Substitutions in a nanobody against the toxin RelE

The target was the bacterial addiction module toxin RelE: MTYELAFDRRALKEWQKLGHTIREQFKKKLAERLENPRVPAARLHGHADRYKIKLRASGYRLVYQVIDEKVVLLVIAVGRRESSEVYQIADLR

The starting nanobody, numbered sequentially along the chain, was: QLQLVESGGGLVQAGGSLRLSCTASGFSHDMGWFRQGPGKEREFVASILWDGDFTYYADSVKGRFTISRDNAKNTLYLQMNSLKSEDTAVYYCAADRNKEYYYLGGRRGSYYWGKGTRVTVSS

Predicted starting complex, target first:
Amino acid sequence: MTYELAFDRRALKEWQKLGHTIREQFKKKLAERLENPRVPAARLHGHADRYKIKLRASGYRLVYQVIDEKVVLLVIAVGRRESSEVYQIADLR
Amino acid sequence: QLQLVESGGGLVQAGGSLRLSCTASGFSHDMGWFRQGPGKEREFVASILWDGDFTYYADSVKGRFTISRDNAKNTLYLQMNSLKSEDTAVYYCAADRNKEYYYLGGRRGSYYWGKGTRVTVSS
């Protein structure tokens, strides 16, 4: 079952600030997660339905939430890990 | 107020092509095309998020229609190739209102709508 992609409007603004190469890398990862969104190793501690995608070479992180009743993968936040802000920002959303 | 003006509709023979345009008075992140055939409900055709990173098509038009946008001109396009009689409809430009979530895949939400442009495909 393929999930449908959605963006929090604040996450979309963050996505728009990403460079082309970073967006393409995330698009490939998101395509995989849309087919199988619940990856145990990627689950955020303290969250039943939130997961991360890491771009290890660049230090970028993306947080998404799985909404099974709607069959939706919702992007919550995207940003650089070195600031720790992406996870803190996601927790406020 | 976001205003949407469609153009490019007309009469075309089956197998032919048309390009629809929609000029917007402002920016919207999620834009799309819907259509309403005779005696039918308005149905989703295609959507595009931001500058083309994500596009989505109804199965009935996949491979034949291409959505694109030129953000510098605030213009949305729908290139329609290999047209069939079942593509006959009024085509509406849609722009997502400022909402909490931007949903791809034709989810009906609070949209600004154009007045539509008629496409007739003759055999």

Every structure and effect described here was computed by prediction rather than measured.

The first variant was Y102Q, in the nanobody's CDR3 loop. Y102 made a main-chain hydrogen bond with target F7 and laid its ring against target R9 and L12. The variant showed reduced predicted binding, and the starting design remained the incumbent. No reliable pose emerged. Glutamine has the same backbone groups, so the loss probably came from removing the ring.

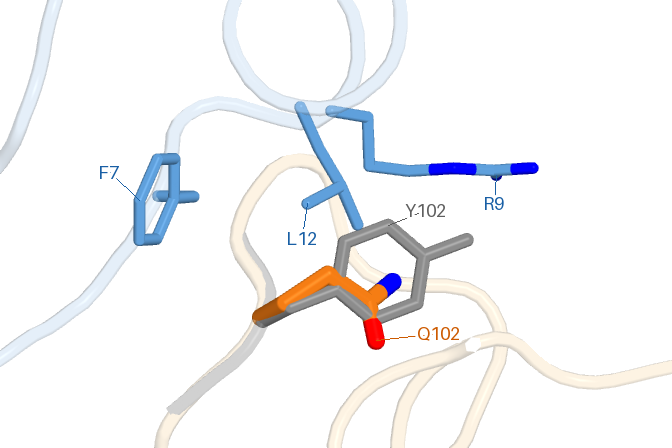
Y102Q beside target F7, R9 and L12, with the old side chain gray, the new one orange and target residues blue. Here and below, any dashes link polar atoms that lie close in one sampled model; some don't hold up in repeat predictions, and the text doesn't count them.

Y102D replaced the same tyrosine with a short acid. Taken alone, it was predicted to bind less tightly than the incumbent, and was dropped. The complex could not be modelled with confidence, but any attraction to target R9 apparently failed to make up for the lost packing.

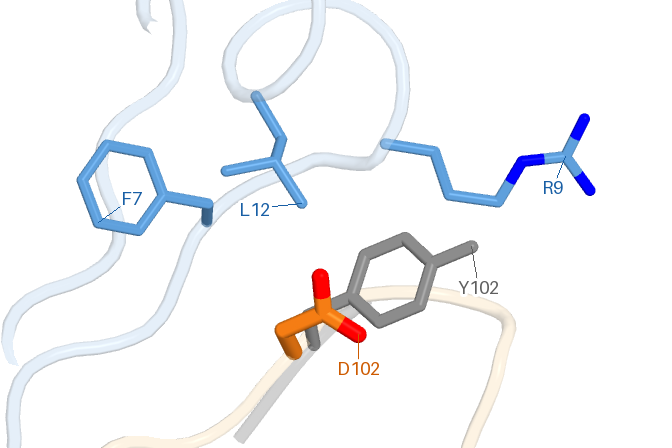
Y102D with target F7, R9 and L12.

E100N/Y102D paired that aspartate with a neutral amide in place of E100, whose backbone bonded to that of target R9. With both introduced, the prediction was looser binding, and neither was kept. The pose was again uncertain. The missing tyrosine could account for the result, leaving the effect of E100N unknown.

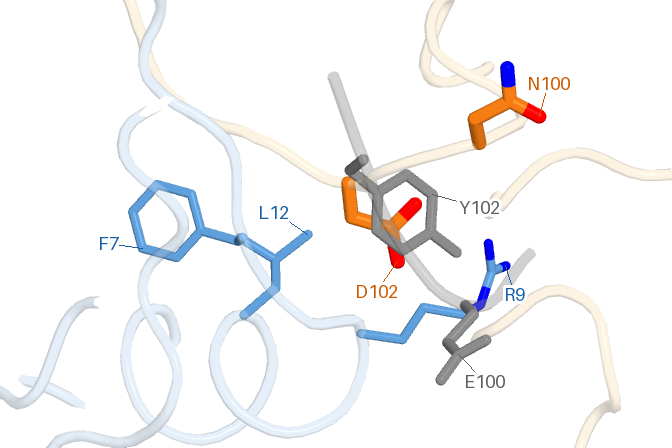
E100N/Y102D with target F7, R9 and L12.

G105I put a branched side chain on a CDR3 glycine that only grazed target E4. Following this substitution, the modelled complex showed impaired binding, so the glycine stayed. There was no dependable pose to inspect. The loop may have needed glycine's conformational freedom, or simply lacked room.

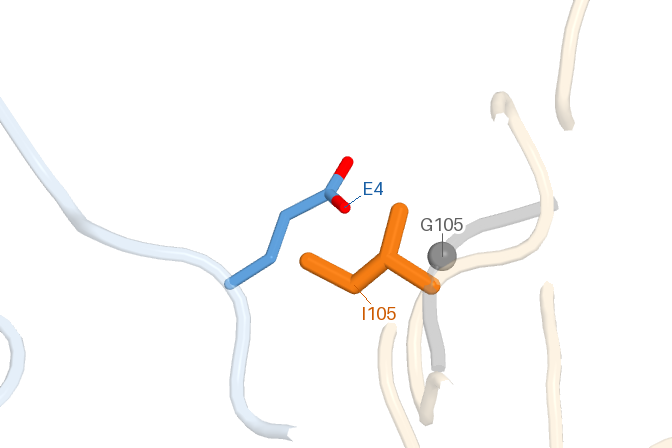
G105I with target E4.

Y101S exchanged a ring lying against target D8 and L74 for a small polar side chain. The variant showed weaker computed binding and was set aside. Its placement was unresolved, but serine was probably too short to cover L74, a hydrophobic residue on a target strand.

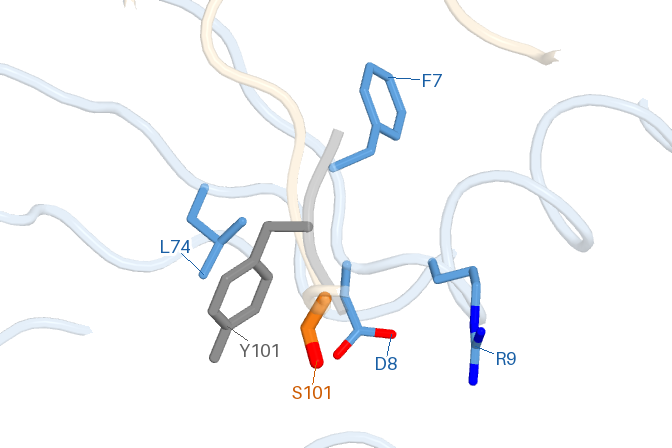
Y101S with target F7, D8, R9 and L74.

L49F enlarged a CDR2 leucine that rested on target F7 and L12. On its own, it was expected to bind less tightly than the incumbent, which stood. No clear binding mode was found. A rigid ring may have crowded this spot, where a target strand leads into a helix.

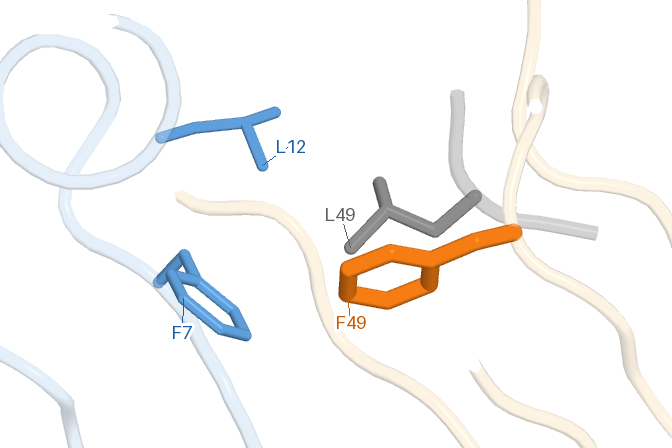
L49F with target F7 and L12.

E100D/L104M changed two CDR3 residues. E100 had its main-chain bond to target R9, while L104 both paired with the backbone of target L5 and packed against that residue. Introducing the two gave tighter predicted binding, and this variant became the incumbent. D100 only brushed R9, whereas M104 kept both interactions with L5 and also reached target F7.

The pose shifted as well. Binder D53 traded its hydrogen bond to target W15 for a salt bridge with K13 and a backbone hydrogen bond to Q16, and binder F54 gained target L12. Binder L49 and W50 lost contact with target F7 and Q16, respectively. Flexible methionine plausibly fitted the hydrophobic surface better, but neither substitution was tested alone, so the credit belonged to the pair.

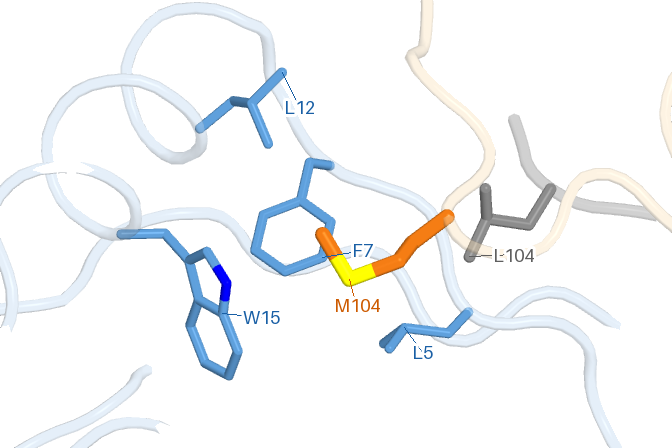
L104M with target L5, F7, L12 and W15.

Y56W enlarged a tyrosine at the end of CDR2 that scarcely reached target K27. After this change, the complex showed severely impaired predicted binding, and the tyrosine was retained. No trustworthy pose resulted. The slight original contact did not explain so large a loss, though the indole may have disturbed neighbouring loops.

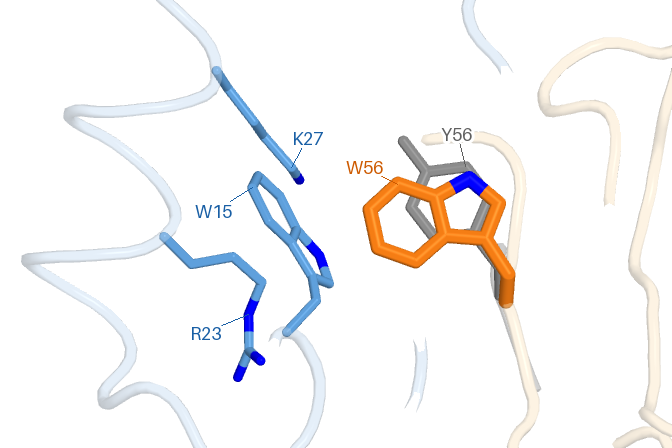
Y56W with target W15, R23 and K27.

F54N/Y102L replaced two aromatic residues. F54 lay on the target helix at L12, W15 and Q16, and Y102 touched L12 while pairing with the backbone of target F7. The variant showed greatly reduced predicted binding and was discarded. It could not be placed reliably. Taking both rings off the helix probably cost much of the packing there, although their shares could not be separated.

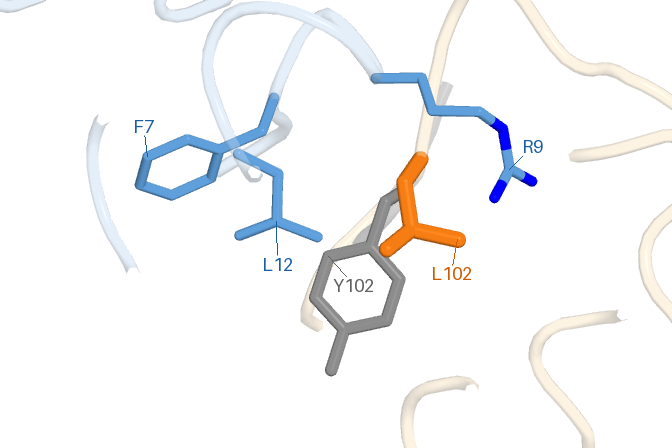
Y102L with target F7, R9 and L12.

K99R/M104V altered K99, which made a backbone hydrogen bond to target R9, and M104, which bonded to target L5 and packed against L5 and F7. Taken together, the substitutions were predicted to give less tight binding than the incumbent, and were not adopted. Both new residues preserved those contacts. Elsewhere, binder G106 and R107 gained backbone hydrogen bonds to target E4, while binder D53 lost its salt bridge to target K13 and F54 left target Q16. The looser hold on the helix may have outweighed the gains, but could not be assigned to either substitution.

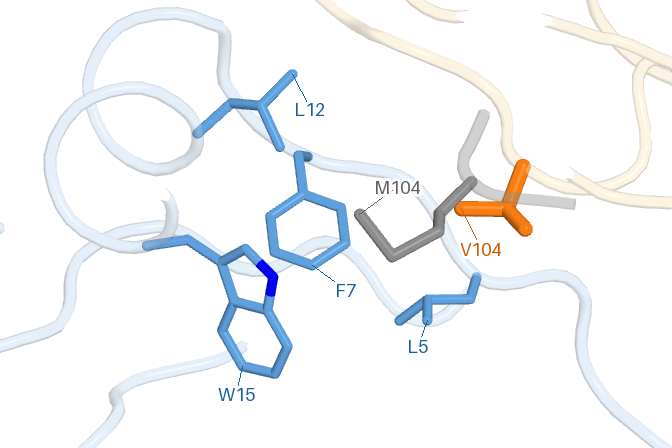
M104V with target L5, F7, L12 and W15.

R107S removed a positive CDR3 side chain in marginal contact with target E4. Introducing it gave looser computed binding, so the arginine stayed. Serine was just as marginal to E4, and binder F54 lost its packing against target W15. That loss, or a weaker long-range attraction to the glutamate, could have been responsible.

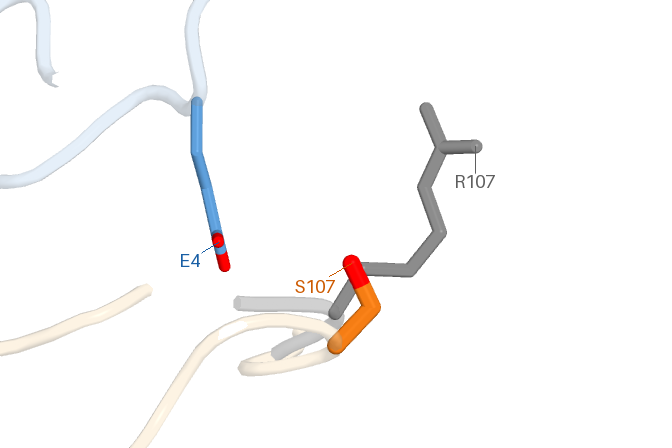
R107S with target E4.

Y101W enlarged the ring that, in the incumbent, rested on target L74 while the residue made a backbone hydrogen bond to target R9. Following the substitution, the complex showed improved predicted binding, and the variant became the incumbent. W101 kept both contacts and spread across target A6, I67, K70 and V72, although binder F54 slipped off target W15. The indole seemed to cover a largely hydrophobic patch that tyrosine had only partly reached, consistent with the earlier loss on going to serine.

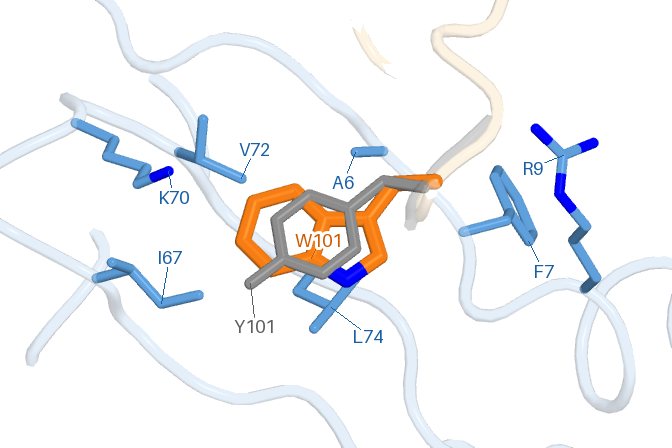
Y101W with target A6, F7, R9, I67, K70, V72 and L74.

M104F put a ring in place of the methionine, which now lay against target F7 and W15 and still paired with the backbone of target L5. The variant showed sharply reduced predicted binding and was rejected. Its pose was undetermined, but phenylalanine was probably too broad and rigid for a space that accommodated aliphatic side chains.

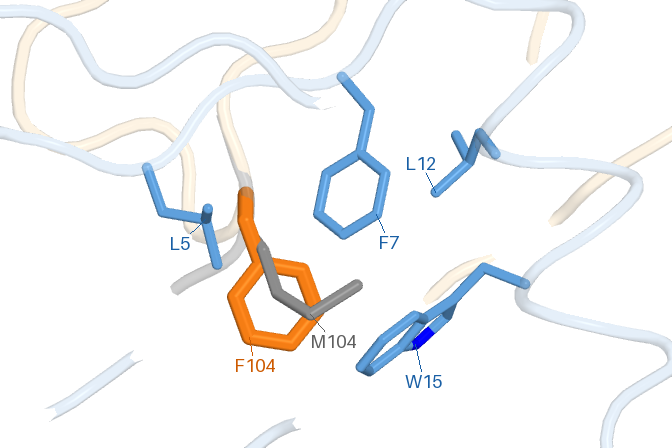
M104F with target L5, F7, L12 and W15.

Y102M/Y103F removed the ring of Y102, which bonded to target F7 and touched L12, and the hydroxyl of Y103, which sat on target A6 and V72. As a pair, they were expected to leave the nanobody binding far less tightly, and both tyrosines were kept. No convincing pose was obtained. Earlier results made position 102 the likelier cause, but a role for the Y103 hydroxyl could not be excluded.

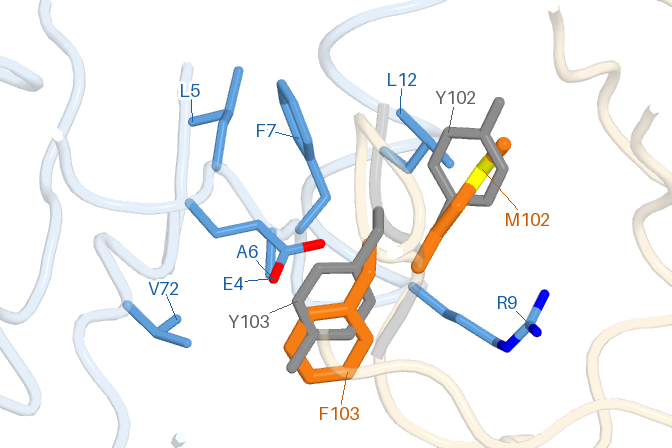
Y102M/Y103F with target E4, L5, A6, F7, R9, L12 and V72.

F54Y added a hydroxyl to the CDR2 ring lying on target L12 and Q16. Once it was introduced, modelled binding was looser, and the incumbent stood. Y54 held those contacts and added target W15, while binder R107 and R108 engaged target E4. However, binder W101 lost target A6 and V72, and M104 lost target W15. Accommodating the hydroxyl may have pulled CDR3 partly off its hydrophobic footing.

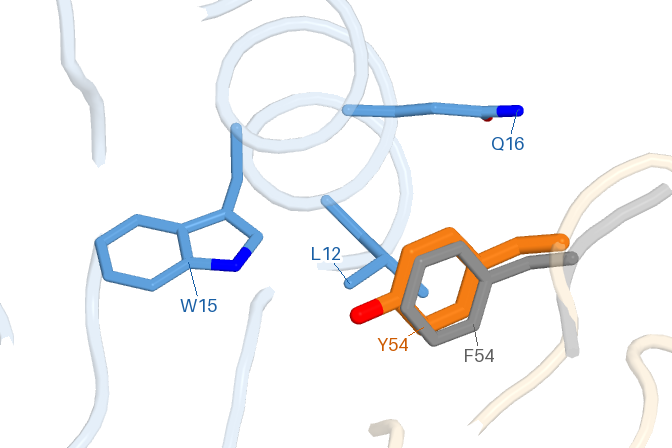
F54Y with target L12, W15 and Q16.

L49T put a smaller, more polar residue in place of the leucine, which by now packed only against target L12. Following this change, the complex showed improved computed binding, and the substitution was kept. T49 merely skimmed target R9 and L12, but binder F54 regained target W15, and binder R108 packed against target E4 and formed a salt bridge with it. Less bulk at position 49 probably let the surrounding interface settle, which also fitted the loss with phenylalanine.

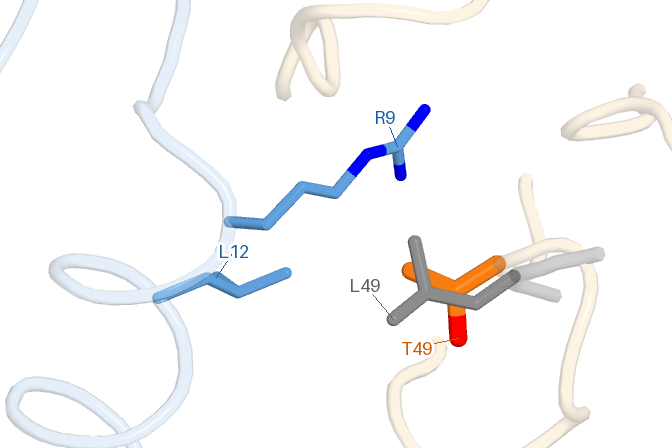
L49T with target R9 and L12.

The best design overall was L49T/E100D/Y101W/L104M, which had a confidently modelled interface and was predicted to bind far better than the start. Its sequence was: QLQLVESGGGLVQAGGSLRLSCTASGFSHDMGWFRQGPGKEREFVASITWDGDFTYYADSVKGRFTISRDNAKNTLYLQMNSLKSEDTAVYYCAADRNKDWYYMGGRRGSYYWGKGTRVTVSS

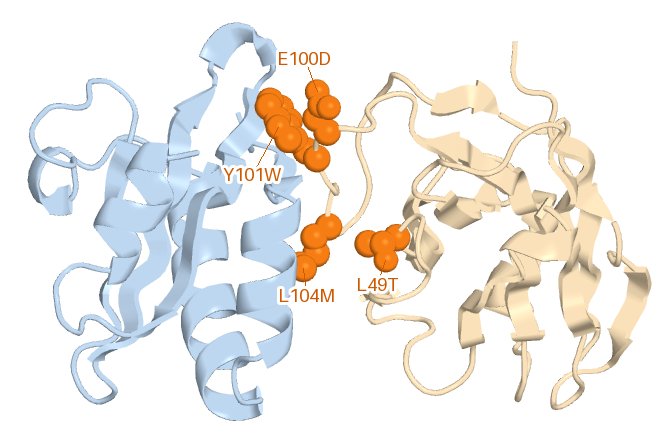
The final complex, with the target pale blue, the binder pale orange and side chains that differ from the start as orange spheres.

The predictions favored a binder whose CDR3 ran along the target's L5 to R9 segment, held by backbone hydrogen bonds from positions 99, 101, 102 and 104. On that frame they favored a large aromatic at 101 for the patch around target V72 and L74, tyrosine at 102 against target L12, and the retained tyrosine at 103 over target A6 and V72. Flexible methionine at 104, which arrived together with D100, fitted against target L5, F7 and W15. In CDR2, the preference was for phenylalanine at 54 on the target helix and a small residue such as threonine at 49. Complementary charges lined the rim, with binder D30 meeting target R9, binder D51 and D53 meeting target K13, and binder R108 meeting target E4.

The predictions disfavored losing the ring at binder position 101 or 102, placing phenylalanine at 49 or 104, and adding a hydroxyl at 54, as well as tryptophan at 56, isoleucine at 105 and serine at 107. Extra contacts with target E4 did not appear to compensate when the hold on the helix or the hydrophobic patch was weakened.